Student: The target is a MORN repeat-containing protein from Burkholderiaceae: MKNGRHESNGTVEYYKDDKLHRDDGPAIIDNDGYKIWYKHGVIHRLNGPAVEGPEGDKAYYVNGKLHNENGPALINKFGKEEWHIEGIRYTEQEFNAKTKLASIKCFGSDTTKQRANQQTKSIDR

The starting minibinder is: QSRAESRLYNEGFRLAKLLRRGEISEREFAKAVIAARRRIQRESGEKIPAEIVHELLFMFTPNQ

Where do they meet?

Tutor: Binder helices 1 and 3 lie across the target's strands and adjoining loops. The target offers hydrophobic Ile36, Ile43, Val51 and Leu74, along with acidic Asp30, Asp32 and Glu82. Every structure and binding outcome here is computed, not measured.

Student: Met59, in helix 3, rests against target Val51, Ala59 and Leu74. Should I expect Met59Val to boost binding?

Tutor: No, expect a steep decline. Valine only grazes Leu74 and nearby target residues, probably because it is too short to fill the patch.

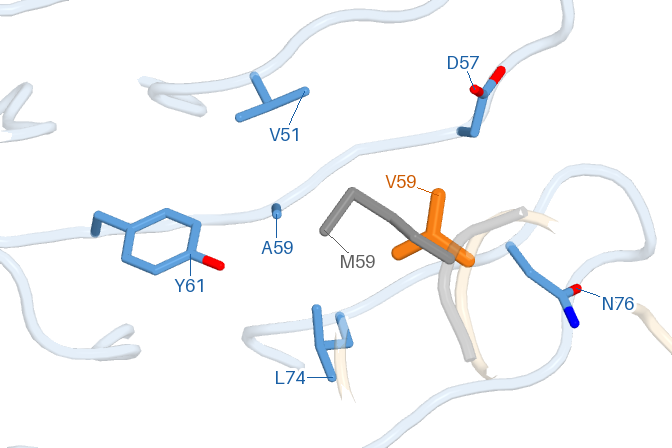
Met59Val near target Val51, Ala59 and Leu74, with the old side chain gray, the new one orange and target residues blue. Throughout, dashed lines are the polar contacts of just the one model drawn; the text counts only contacts that most of the models share.

Student: His54, in helix 3, hydrogen-bonds to target Glu82. Say we engineer in His54Met. Gain, loss, or no real change?

Tutor: A predicted loss. Methionine makes no lasting contact, suggesting that the polar link matters.

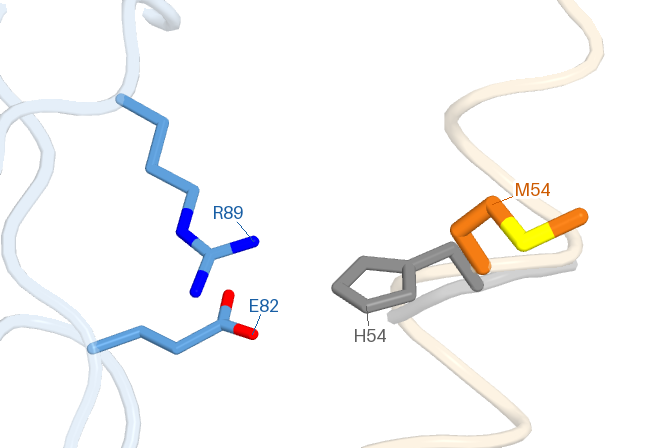
His54Met near target Glu82 and Arg89.

Student: Is His54Arg, replacing that same partner of Glu82, predicted to bind more strongly?

Tutor: Yes, it appears to, and it becomes the parent, the design we build on. Arginine forms a salt bridge with Glu82, which seems to outweigh repulsion from nearby target Arg89.

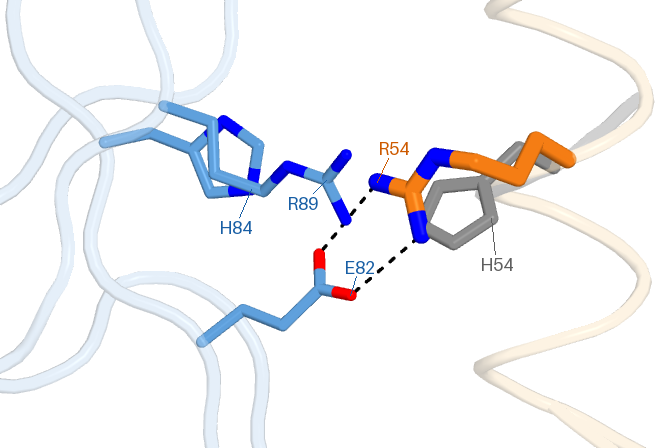
His54Arg near target Glu82, His84 and Arg89.

Student: Should I expect a boost from Arg54Tyr, replacing that salt-bridging residue?

Tutor: No, expect a large decline. Tyrosine touches target Glu82 and hydrogen-bonds to it, but apparently cannot make up for the positive charge.

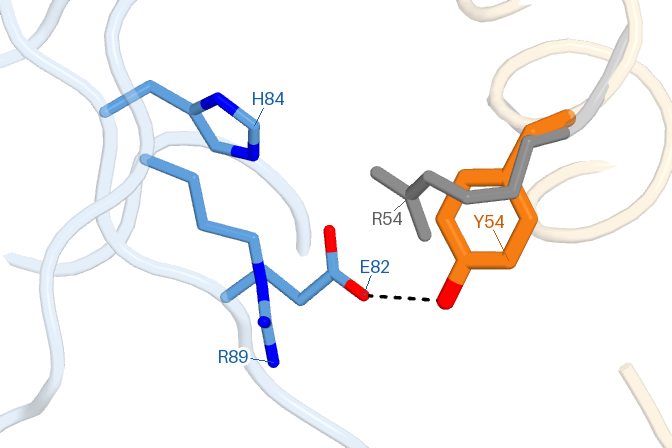
Arg54Tyr near target Glu82, His84 and Arg89.

Student: Arg3, in helix 1, has no stable target contact, while loop residue Pro62 touches target Phe78. Gain, loss, or no change with Arg3Glu/Pro62Ser?

Tutor: A predicted gain, and both enter the parent. Glu3 still lacks a partner and Ser62 still touches Phe78, so the contacts neither explain the gain nor single out a substitution.

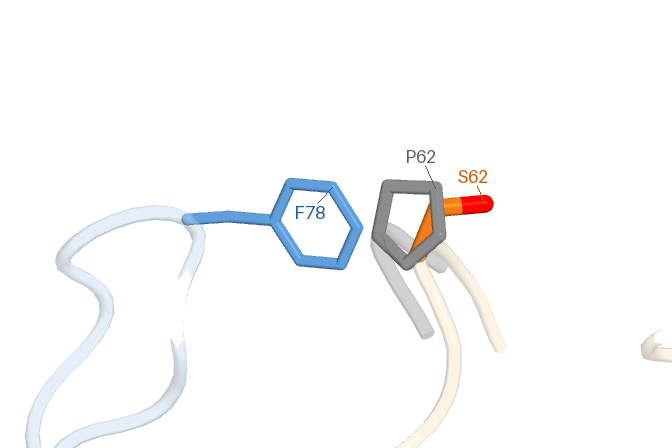
Pro62Ser beside target Phe78.

Student: In this parent, Met59 touches target Ala59 and Leu74. Is Met59Trp predicted to bind more strongly?

Tutor: No, it appears weaker. Tryptophan keeps those contacts, reaches target Val51 and Tyr61, and hydrogen-bonds to Asp57, but binder Arg20 loses its salt bridge to target Asp30. The bulky ring may disturb the fit elsewhere.

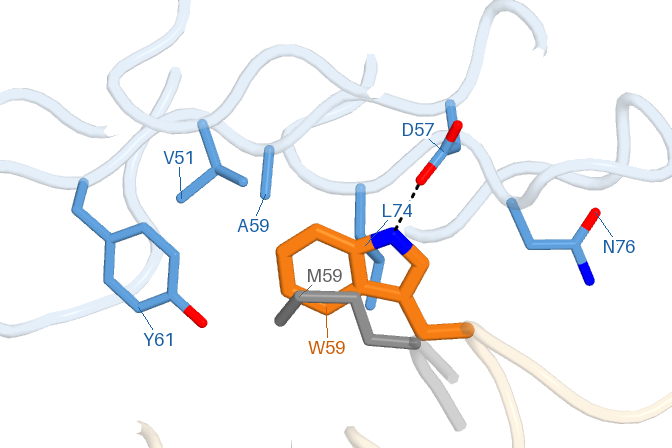
Met59Trp near target Val51, Asp57, Tyr61 and Leu74.

Student: Phe13, in helix 1, sits on target Ile36, Ile43 and Val51. Should I expect Phe13Leu to boost binding?

Tutor: No, expect a sharp decline. Leucine retains only the Ile36 contact. Although hydrophobic, it probably lacks the breadth to span this patch.

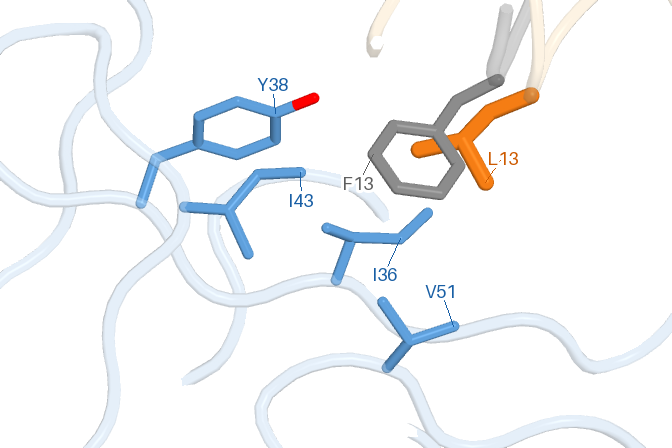
Phe13Leu near target Ile36, Ile43 and Val51.

Student: Phe13Ala/Glu55Ala changes that same ring plus a helix 3 residue touching target Leu66. Gain, loss, or no real change?

Tutor: A large predicted loss. Both alanines merely brush the target, and the binder shifts position. Lost packing is a likely cause, though the two effects cannot be separated.

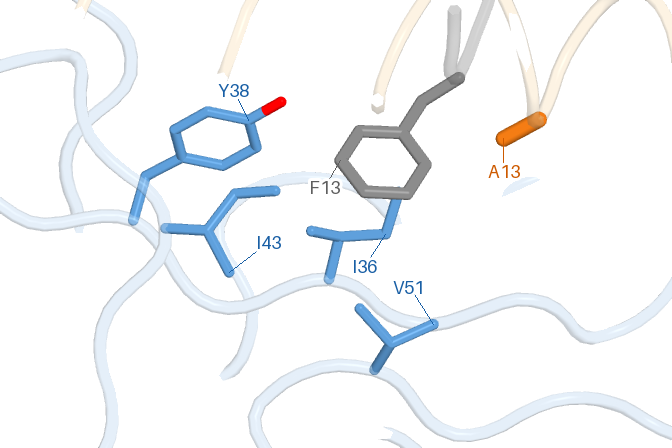
Phe13Ala near target Ile36, Ile43 and Val51.

Student: Phe58, in helix 3, contacts target Leu74, Lys80, Glu81 and Glu82, and its backbone hydrogen-bonds to Asn76. Ser62 touches target Phe78. Is Phe58His/Ser62Trp predicted to bind more strongly?

Tutor: No, it appears far weaker. His58 gives up Glu81 but hydrogen-bonds to Glu82, Trp62 only skims the target, and binder Met59 loses target Leu74. Local packing may be disrupted, but this design alone cannot assign the blame.

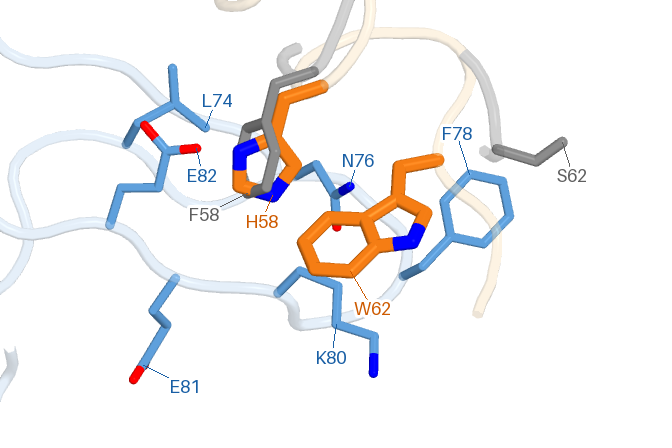
Phe58His/Ser62Trp near target Leu74, Phe78 and Glu82.

Student: Lys17, in helix 1, hydrogen-bonds to target Thr11 and lies against Asp30. Should I expect a boost from Lys17Thr?

Tutor: No, expect a decline. Threonine hydrogen-bonds to Asp30, but lysine's reach and charge probably suit this acidic region better.

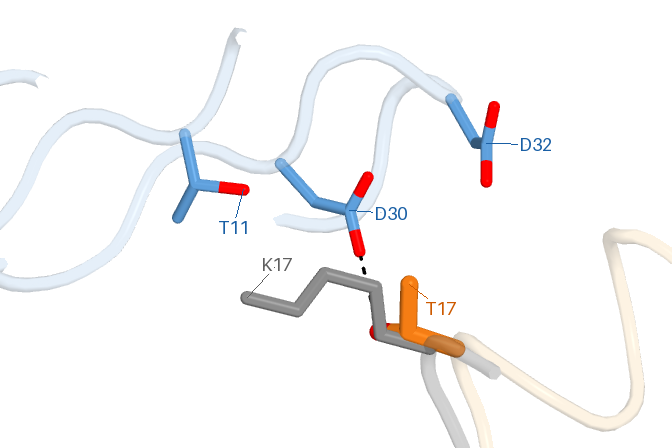
Lys17Thr near target Thr11, Asp30 and Asp32.

Student: Asn10, in helix 1, hydrogen-bonds to target Tyr38. Say we introduce Asn10Leu. Gain, loss, or no change?

Tutor: A predicted gain, making this the parent. Leucine settles against target Leu20, while binder Lys17 adds hydrogen bonds to target Asn31 and the Gly10 backbone. Hydrophobic contact may be worth more here than the original hydrogen bond.

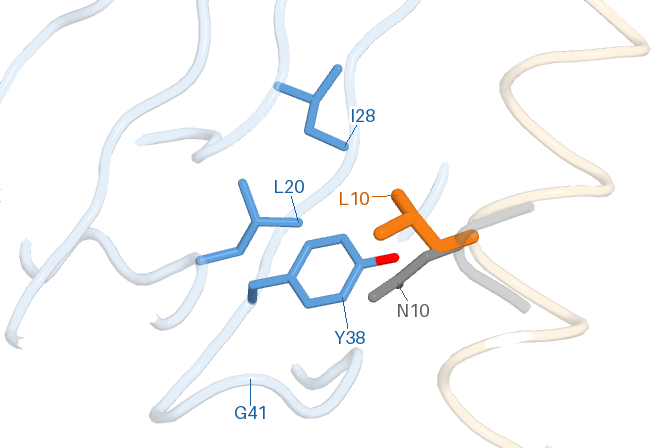
Asn10Leu near target Leu20, Ile28 and Tyr38.

Student: Its neighbor Tyr9 leans on target Tyr61. Is Tyr9Gln predicted to bind more strongly?

Tutor: Yes, it appears stronger and is carried forward. Glutamine hydrogen-bonds to the target's Gly64 backbone. Binder Phe13 now reaches Tyr61, and binder Arg14 hydrogen-bonds to target Tyr15, so the slimmer side chain may help the helix settle.

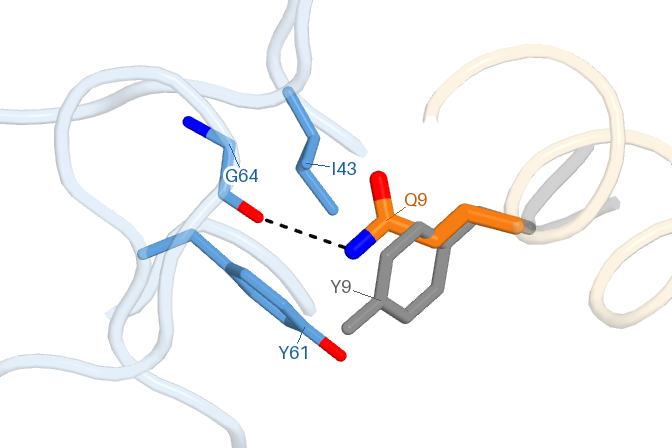
Tyr9Gln near target Ile43, Tyr61 and Gly64.

Student: Leu10 touches target Leu20. Arg20, also in helix 1, forms salt bridges with target Asp30 and Asp32 and rests on Tyr34. Should I expect Leu10Phe/Arg20Glu to boost binding?

Tutor: No, expect a decline. Phe10 adds contact with target Ile28. Glu20 trades both bridges for one to target Lys77 and sits near the binder's own Glu55. Charge reversal is a plausible cause, but neither substitution is tried alone.

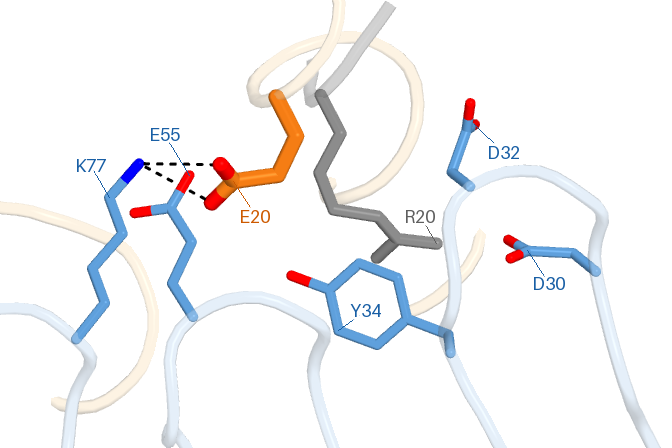
Arg20Glu near target Asp30, Asp32, Tyr34 and Lys77.

Student: Arg14, in helix 1, pairs with target Glu13 and Tyr15, while Met59 touches target Ala59, Tyr61 and Leu74. Gain, loss, or no change with Arg14His/Met59Phe?

Tutor: No real change is predicted, so the parent stays. His14 loses the salt bridge and hydrogen bond, while Phe59 packs broadly, including against target Val51, Leu74 and Ile75. The effects may cancel, or both may be small.

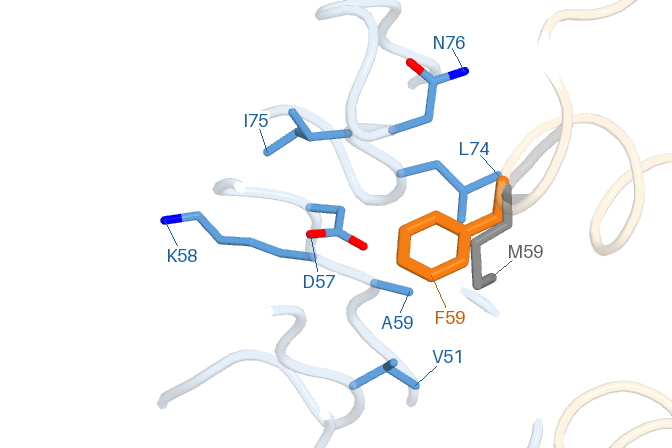
Met59Phe near target Val51, Ala59, Leu74 and Ile75.

Student: Glu55 now lies against target Leu66 and His84. Is Glu55Tyr predicted to bind more strongly?

Tutor: No, it appears much weaker. Tyrosine touches the same residues, so local contacts don't explain it. Binder Gln9, Phe13 and Lys17 each lose an interaction, hinting that the ring alters how helix 1 sits.

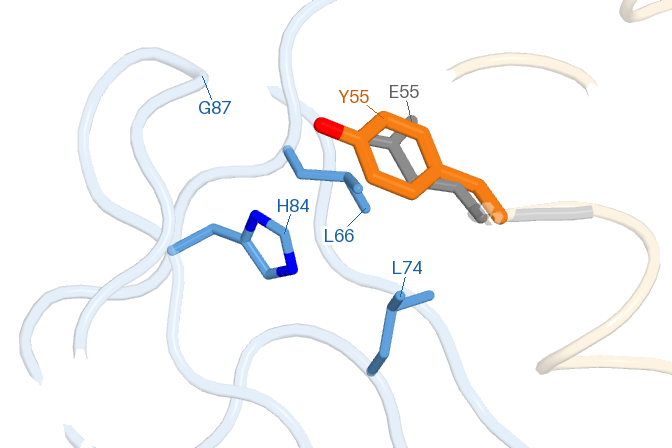
Glu55Tyr near target Leu66, Leu74 and His84.

Student: Phe58 still contacts target Leu74 and Lys80 through Glu82. Should I expect a boost from Phe58His alone?

Tutor: No, expect little change, and the parent keeps phenylalanine. Histidine preserves the backbone bond to target Asn76, and its new hydrogen bond to Glu82 may offset reduced packing. This points to Ser62Trp as the problem in the earlier pair, although the parent differs.

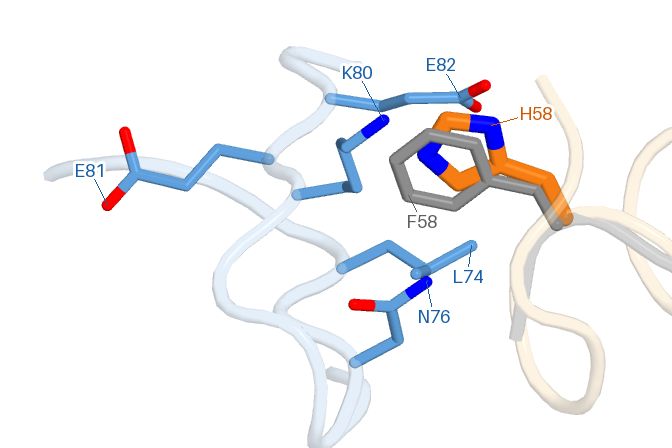
Phe58His near target Leu74, Asn76 and Glu82.

Student: Which design comes out best overall?

Tutor: Arg3Glu/Tyr9Gln/Asn10Leu/His54Arg/Pro62Ser, predicted to be far better than the start, with a confidently modelled interface. Its sequence is: QSEAESRLQLEGFRLAKLLRRGEISEREFAKAVIAARRRIQRESGEKIPAEIVRELLFMFTSNQ

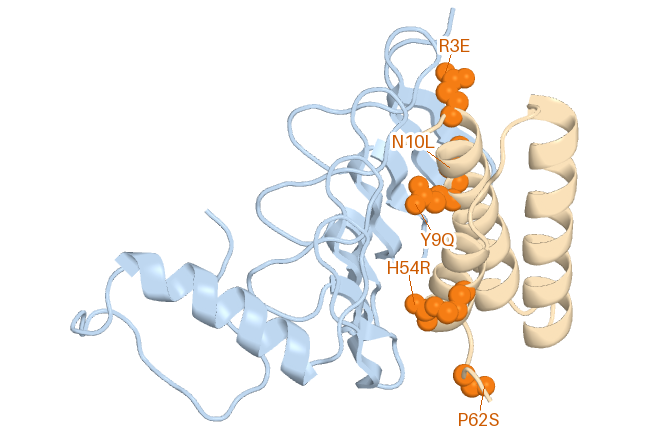
The final complex, with the target pale blue, the binder pale orange and side chains that differ from the start as orange spheres.

Student: What does this target want from a binder?

Tutor: The predictions favor well-fitted hydrophobic side chains: phenylalanine at binder position 13, leucine at 10 and methionine at 59, where phenylalanine may also serve. Position 58 accepts phenylalanine or histidine. Around these, they favor glutamine at 9 to reach the target backbone, and positive charges facing target acids: Arg54 at Glu82, Lys17 at Asp30 and probably Arg20 at Asp30 and Asp32. Glu3 and Ser62 are supported only as a pair.

They disfavor shrinking Phe13, valine or tryptophan at 59, uncharged residues at 54, threonine at 17 and tyrosine at 55. With less certainty, they also argue against glutamate at 20 and tryptophan at 62.